The target is a DUF4123 domain-containing protein from an unclassified Pseudomonas, possibly a single domain of it.

Target sequence: MNTLPNESGCLLFDGARYPDVFAWLKRHWAMHKAYPLFYETSYDAIADTGPILLAAPVGERVHEAWKQGSDFPDALWLETTAAVEDLWQHLQRRLRVSAPDGRELWLRLGDALPLRHAWQAGALWPEGFWHQVSRVWALHEQQPVCLWHNPTPDLDAAPKTTGLSAQITLDWPLLRALGANPVLPE

Starting binder, a 70-residue minibinder: RARRYLRRRIRSLRRKLEAASDDDDDDEEKKILKQLIKLLKWNLAAASSSSSSSFFLDADFNLDDVDDDD

The predicted pose of the binder on its target:
Amino acid sequence: MNTLPNESGCLLFDGARYPDVFAWLKRHWAMHKAYPLFYETSYDAIADTGPILLAAPVGERVHEAWKQGSDFPDALWLETTAAVEDLWQHLQRRLRVSAPDGRELWLRLGDALPLRHAWQAGALWPEGFWHQVSRVWALHEQQPVCLWHNPTPDLDAAPKTTGLSAQITLDWPLLRALGANPVLPE
Amino acid sequence: RARRYLRRRIRSLRRKLEAASDDDDDDEEKKILKQLIKLLKWNLAAASSSSSSSFFLDADFNLDDVDDDD
Repeated sequence: MNTLPNESGCLLFDGARYPDVFAWLKRHWAMHKAYPLFYETSYDAIADTGPILLAAPVGERVHEAWKQGSDFPDALWLETTAAVEDLWQHLQRRLRVSAPDGRELWLRLGDALPLRHAWQAGALWPEGFWHQVSRVWALHEQQPVCLWHNPTPDLDAAPKTTGLSAQITLDWPLLRALGANPVLPE
Repeated sequence: RARRYLRRRIRSLRRKLEAASDDDDDDEEKKILKQLIKLLKWNLAAASSSSSSSFFLDADFNLDDVDDDD
């Protein structure tokens, strides 16, 4: 069976915004398996406060709730034909990156706001960062917008599968765009 | 509610850090515990504010385990 690429995707959101995200998921999204990015790492004790991945095909409840702006504020929808477990493993290797000066940085991957700022600034993601993701989507003014069209989804800039050590360096223009102070939300 | 939850988790991890022994096997445990506390404090700042917090956090393992106030 060939894949159906326009119908597939995953939602990435930030568990820290919820007082008890796993209870909330169990109460409201019981039929959906959560893939927290810190799970099965040395940091799994705080998996409920980090980025969480859910399968979110077009037409299903999770995708519709995100698109309507109701349940997953500031989440990303990642256009992908990868199985959610494979994408989960790839994204775990993006939890930490390097700055060009050699510092390692944790990323808040489940927060679309800085990515929207990078998109507005025209900043570029390095090839191989968004492995197996063809497009990165967020809501902007209540509409889905494509923040990044990945020209090389087959590249994996973080191929080592053990540990969380940074394998990807983000350049200063991208880091400045991601770290810029936004206009205050109201 | 999210802030109270995060503060309780930070306090729990601080107690574990204080109880950790000084032998060589515990040095890695202490580094992980310090990083967990740092990550939770980063999340606490994000949960407490409507303004954007930093997208990234320096993964340095040095000296920021001091609990200022919750």

The site comprises the target's Ala16–Asp20 stretch, a loop bearing Tyr43, Ile46, Asp48 and Thr49, the strand around Trp106 leading to Arg108, and residues near Gly179. The binder meets it with two helices and a trailing loop. All structures and binding changes are computed predictions, not measurements. Each trial swaps binder residues in the reference, the best design so far.

Trial 1 swaps arginine 1 to methionine, leucine 39 to lysine and serine 51 to histidine. The variant is predicted to perform far worse than the reference, and it cannot be placed reliably on the target. Leu39 lies against the target's Ile46 and Trp106, so burying a charge there is a plausible cause, though the swaps are not separated.

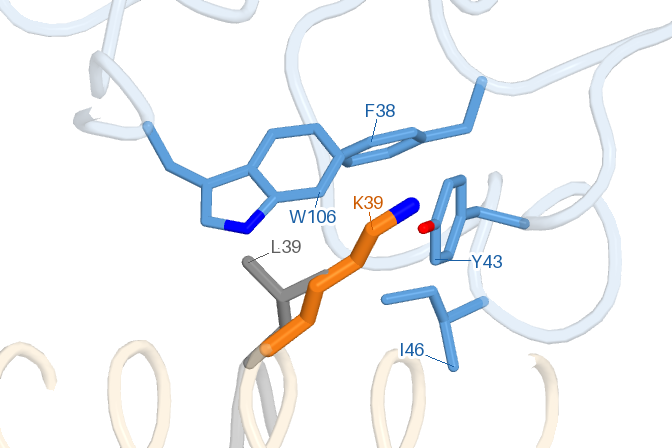
Leucine 39 to lysine, overlaid on the earlier pose near target Phe38, Tyr43, Ile46 and Trp106, with the old side chain gray, the new orange and target residues blue. Only one of the repeated predictions is pictured each time, with dashes for its possible hydrogen bonds; a bond that most other predictions lack is treated as absent in the text.

Trial 2 swaps leucine 6 to glutamine, alanine 46 to glutamine and serine 50 to glycine. Predicted engagement is essentially unchanged. Gln46 reaches the target's Arg108 better than alanine, while Gln6 only grazes the target's Thr49, which leucine rests on. Position 50 stays free, and the binder's Tyr5 loses its hydrogen bond to target Asp48.

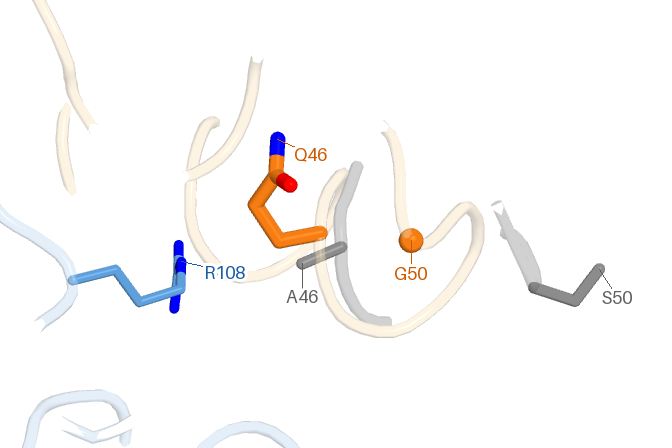
Alanine 46 to glutamine and serine 50 to glycine, with target Arg108.

Trial 3 swaps arginine 1 to serine, serine 53 to alanine and alanine 59 to valine. The interface is predicted to bind better, and this variant becomes the reference. In the binder's loop, Val59 keeps the backbone hydrogen bond to target Glu104 and extends its packing to Leu105 and Trp106. This added nonpolar contact is the likeliest explanation, since Ser1 draws away from target Pro19 and Ala53 makes no lasting contact.

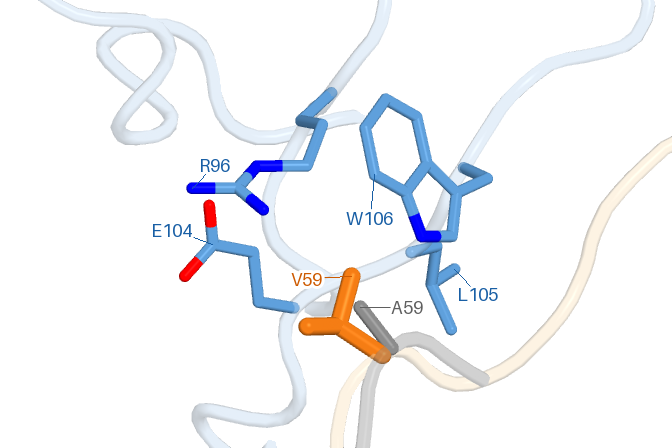
Alanine 59 to valine, with target Arg96, Glu104, Leu105 and Trp106.

Trial 4 swaps serine 50 to aspartate, phenylalanine 55 to tyrosine and aspartate 58 to proline. The binder is expected to bind about as strongly as before. Tyr55 keeps phenylalanine's contacts, including target Arg108 and Pro114, and its hydroxyl finds no partner. Pro58 settles on target Leu105, Asp50 stays free, and the binder's Gln35 loses its hydrogen bond to target Trp106.

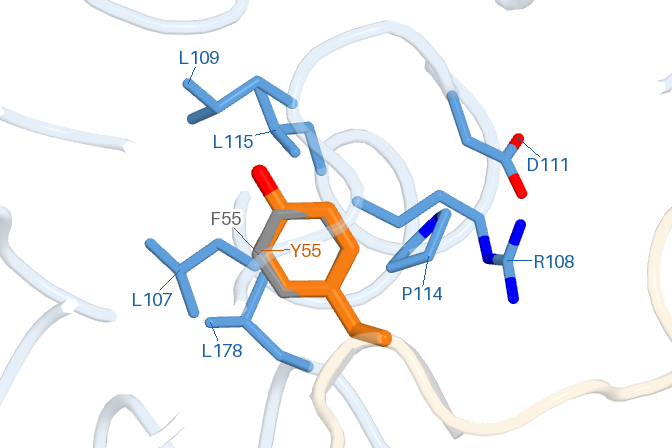
Phenylalanine 55 to tyrosine, with target Leu107, Arg108, Pro114, Leu115 and Leu178.

Trial 5 swaps leucine 36 to methionine, asparagine 43 to serine and serine 51 to proline. Modelled affinity holds steady. Met36 retains target Tyr43 and Ile46 and adds Ala45, while Pro51 stays off the interface. The shorter Ser43 gives up hydrogen bonds to target Thr49 and Arg108, so these are either dispensable or compensated.

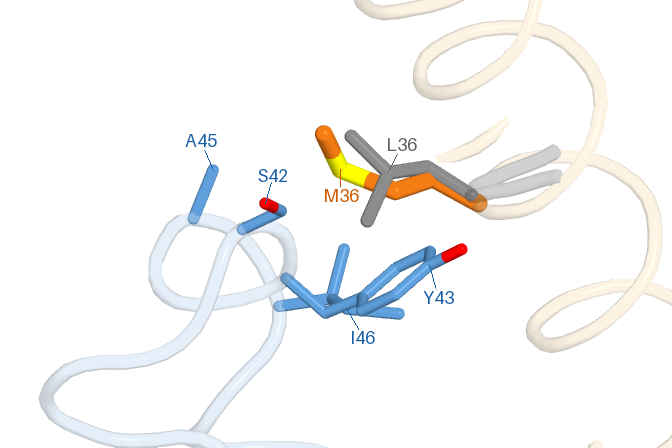
Leucine 36 to methionine, with target Ser42, Tyr43, Ala45 and Ile46.

Trial 6 swaps leucine 36 to methionine and phenylalanine 56 to valine. The variant is predicted to perform on par with the reference. Met36 again reaches target Ala45. Val56 keeps target Leu105 and trades Leu175 for Leu107 and Ala180, suggesting that this loop position needs no aromatic ring. The binder's Asn43 loses a hydrogen bond to target Thr49.

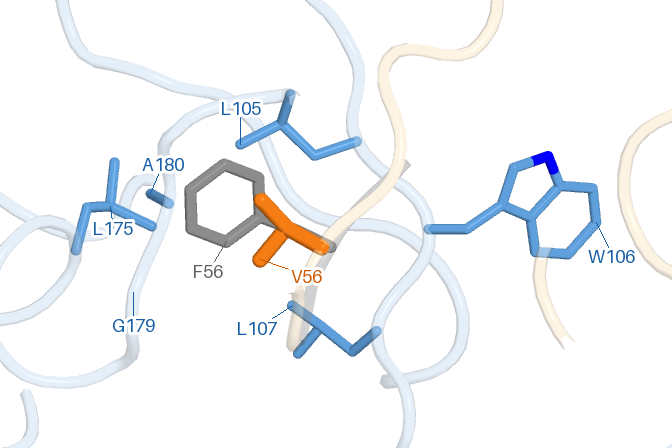
Phenylalanine 56 to valine, with target Leu105, Leu107, Leu175 and Ala180.

Trial 7 swaps alanine 46 to isoleucine and phenylalanine 56 to valine. The predicted outcome is an improvement, and both swaps enter the reference. On the second helix, the binder's Ile46 offers more nonpolar surface to target Arg108. Val56 shifts onto target Leu107, Leu178 and Gly179, and the binder's Ser54 bonds to the Gly179 backbone, while Trp42 and Phe55 lose their backbone bonds to Arg108. Val56 brings no gain alongside Met36, which points to isoleucine or the pairing.

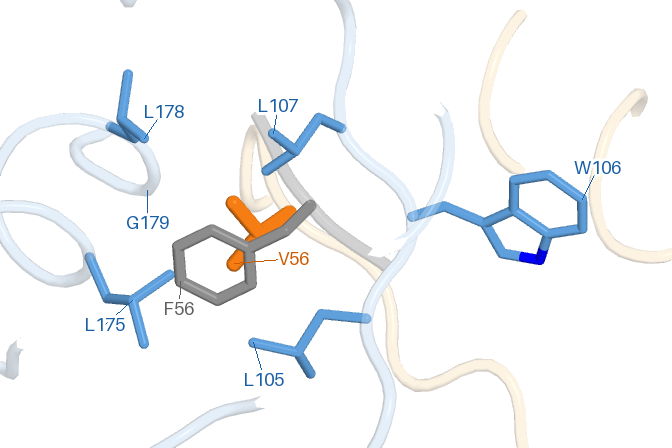
Phenylalanine 56 to valine, with target Leu105, Leu107, Leu175, Leu178 and Gly179.

Trial 8 swaps tyrosine 5 to leucine, leucine 39 to isoleucine and leucine 40 to tyrosine. The interface is predicted to bind far worse. Leu5 loses target Asp20 and the hydrogen bond to Asp48, and scarcely reaches Pro19. Ile39 keeps leucine's partners, while the bulkier Tyr40 exchanges packing on target Thr49 for a bond to the Ala45 backbone. The binder's Ala2 and Leu6 also lose contact, suggesting that the first helix lifts away.

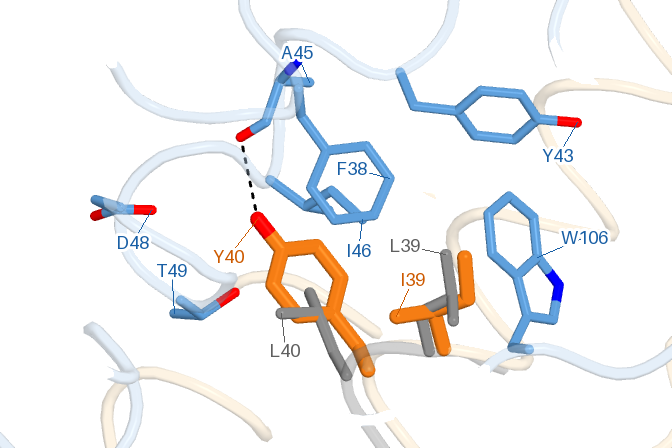
Leucine 39 to isoleucine and leucine 40 to tyrosine, with target Tyr43, Ala45, Ile46, Thr49 and Trp106.

Trial 9 swaps isoleucine 46 to glutamine and aspartate 60 to serine. The binder is expected to bind more weakly. Gln46 stays on target Arg108 and even gains a hydrogen bond to Asp111, while Ser60 merely brushes target Glu104. However, the loop regains its backbone bond to Arg108 and loses contacts at target Leu178 and Gly179. Isoleucine may therefore help by favoring the shifted loop.

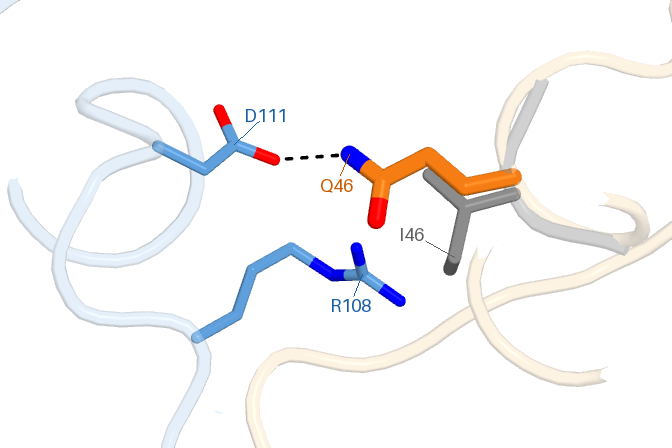
Isoleucine 46 to glutamine, with target Arg108 and Asp111.

Trial 10 swaps phenylalanine 55 to tyrosine and leucine 57 to methionine. Modelled affinity stays level. Tyr55 adds target Leu113 to its existing contacts, and Met57 preserves both the packing and the backbone bond with target Trp106. These conservative swaps appear to do the same jobs as the originals.

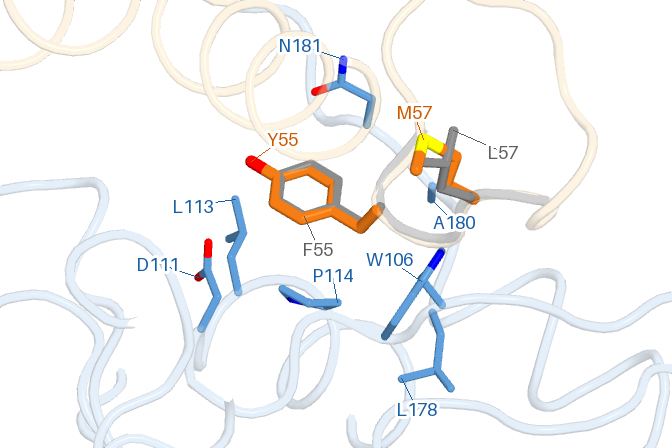
Phenylalanine 55 to tyrosine and leucine 57 to methionine, with target Trp106, Leu113, Pro114 and Asn181.

Trial 11 swaps alanine 2 to arginine and aspartate 60 to lysine. Predicted performance matches the reference. Arg2 bonds to the backbone of target Arg17 but loses Tyr18 and brings like charges together, effects that may cancel. Position 60 has no stable contact with either charge.

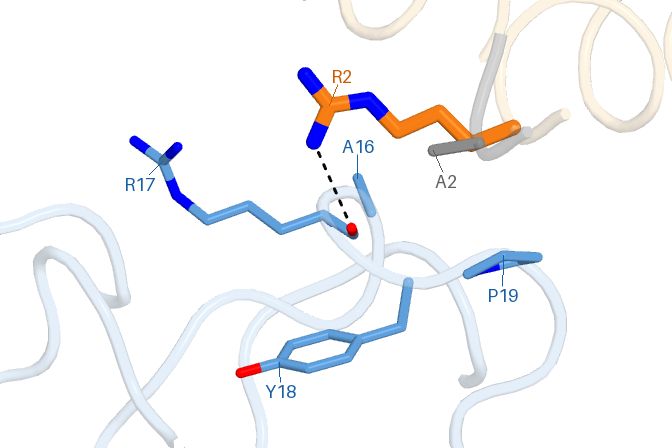
Alanine 2 to arginine, with target Ala16, Arg17, Tyr18 and Pro19.

Trial 12 swaps aspartate 58 to serine and valine 59 to arginine. The predicted outcome is a loss. Ser58 moves from target Leu105 to Trp106, and Arg59 forfeits valine's packing and its backbone bond to Glu104. A long, charged side chain seems ill suited to this strand pairing. Several contacts elsewhere also lapse, although the binder's Phe61 reaches Trp106.

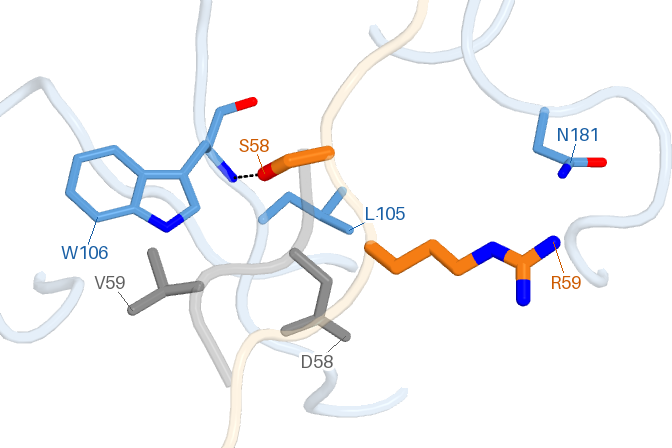
Aspartate 58 to serine and valine 59 to arginine, the old binder overlaid on the new pose, with target Leu105, Trp106 and Asn181.

Trial 13 swaps alanine 2 to isoleucine, serine 51 to glutamine and alanine 53 to phenylalanine. The interface is predicted to bind no differently. Ile2 adds target Ala16 to Arg17 and Tyr18. Gln51 and Phe53 make no lasting contact, and position 53 loses its backbone bond to target Asn181, possibly offsetting the extra packing.

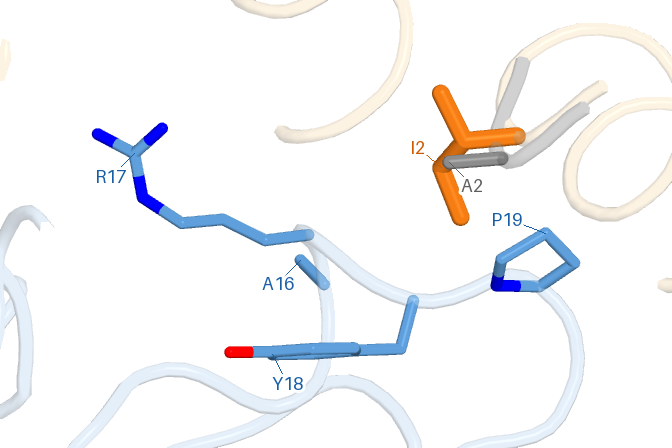
Alanine 2 to isoleucine, with target Ala16, Arg17, Tyr18 and Pro19.

Trial 14 swaps alanine 2 to arginine, leucine 6 to arginine and valine 59 to isoleucine. The binder is expected to bind more weakly. Arg2 moves to target Pro19, Arg6 leaves Thr49, and the binder's Tyr5 and Leu40 lose contacts too. Ile59 retains target Glu104 but not Leu105 or Trp106. Since Arg2 is tolerated in trial 11, positions 6 and 59 are the likelier causes.

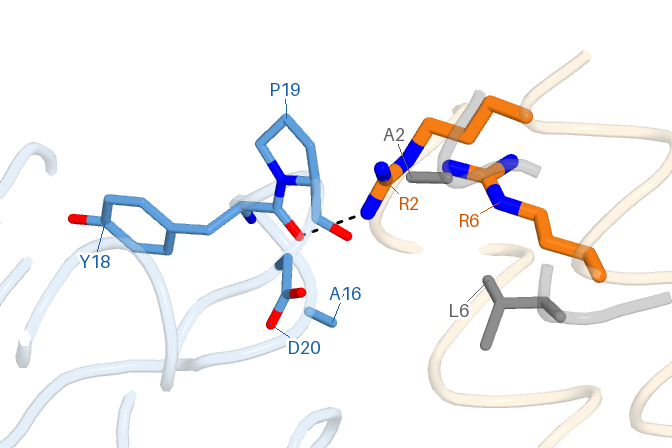
Alanine 2 and leucine 6 to arginine, the old binder overlaid on the new pose, with target Ala16, Tyr18, Pro19 and Asp20.

Trial 15 swaps tyrosine 5 to alanine and tryptophan 42 to phenylalanine. Modelled affinity falls sharply. Ala5 keeps only target Pro19, losing Asp20 and Asp48, and Phe42 keeps only target Arg108, losing Trp106 and Leu107. The binder's Ile32, Gln35 and Asn43 also lose contacts. Large aromatics probably help seat both helices, though their separate contributions are unresolved.

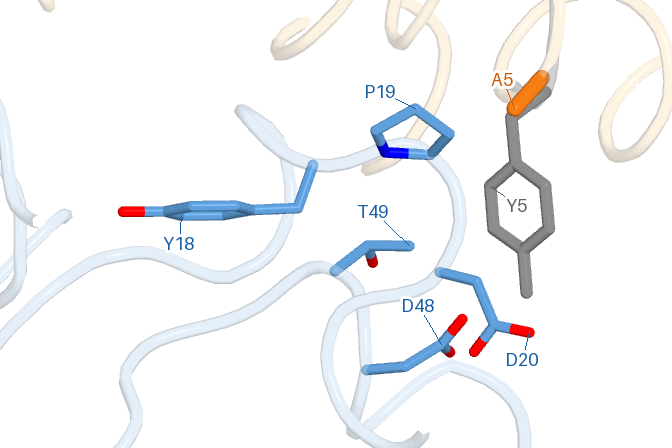
Tyrosine 5 to alanine, with target Pro19, Asp20, Asp48 and Thr49.

Trial 16 swaps serine 1 to tyrosine and leucine 39 to valine. The variant is predicted to perform worse than the reference. Tyr1 gains hydrogen bonds to target Asp14 and Asp111, and Val39 adds target Phe38 to leucine's partners. The binder's Ile32 loses target Ser42, and Gln35 loses its bond to Trp106, but the contacts do not clearly explain the decline.

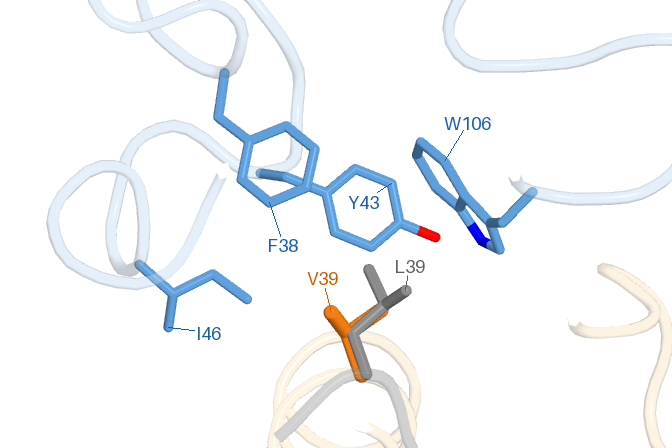
Leucine 39 to valine, with target Phe38, Tyr43, Ile46 and Trp106.

The best design is that of trial 7, which carries Ser1, Ile46, Ala53, Val56 and Val59. Its interface is modelled with confidence and is predicted to bind better than the start.

Final binder: SARRYLRRRIRSLRRKLEAASDDDDDDEEKKILKQLIKLLKWNLAIASSSSSASFVLDVDFNLDDVDDDD

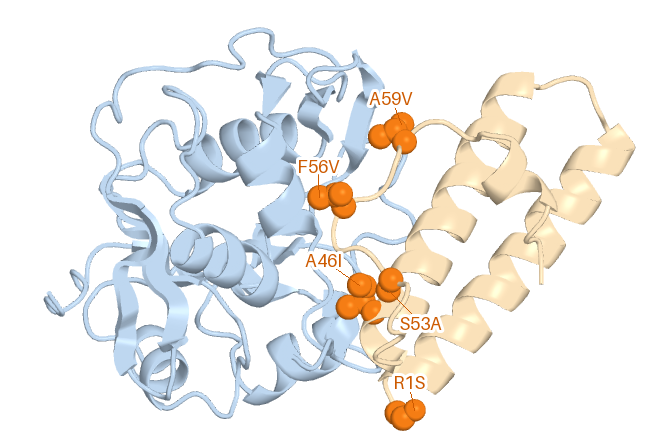
The final complex, target pale blue and binder pale orange, with side chains that differ from the start as orange spheres.

The predictions favor a nonpolar second helix, with the binder's Leu36, Leu39 and Leu40 covering the target's Tyr43–Thr49 loop, Trp42 spanning target Trp106 to Arg108, and isoleucine at 46 against Arg108. On the first helix they favor Tyr5 by target Pro19 and Asp48, where the binder's Arg9 also forms an untested salt bridge. The binder's loop is best served by phenylalanine or tyrosine at 55, valine at 56 when paired with Ile46, and valine at 59, with positions 57 and 59 pairing their backbones with the target's strand. Methionine is accepted at 36 and 57, and binder positions 2, 50, 51 and 60 appear permissive.

Because swaps come in groups, the cautions are inferences. The predictions disfavor replacing the binder's Tyr5 or Leu39, shrinking Trp42, enlarging Leu40 or Val59, and placing arginine at 6. They also give little reason to trade nonpolar packing for an extra hydrogen bond.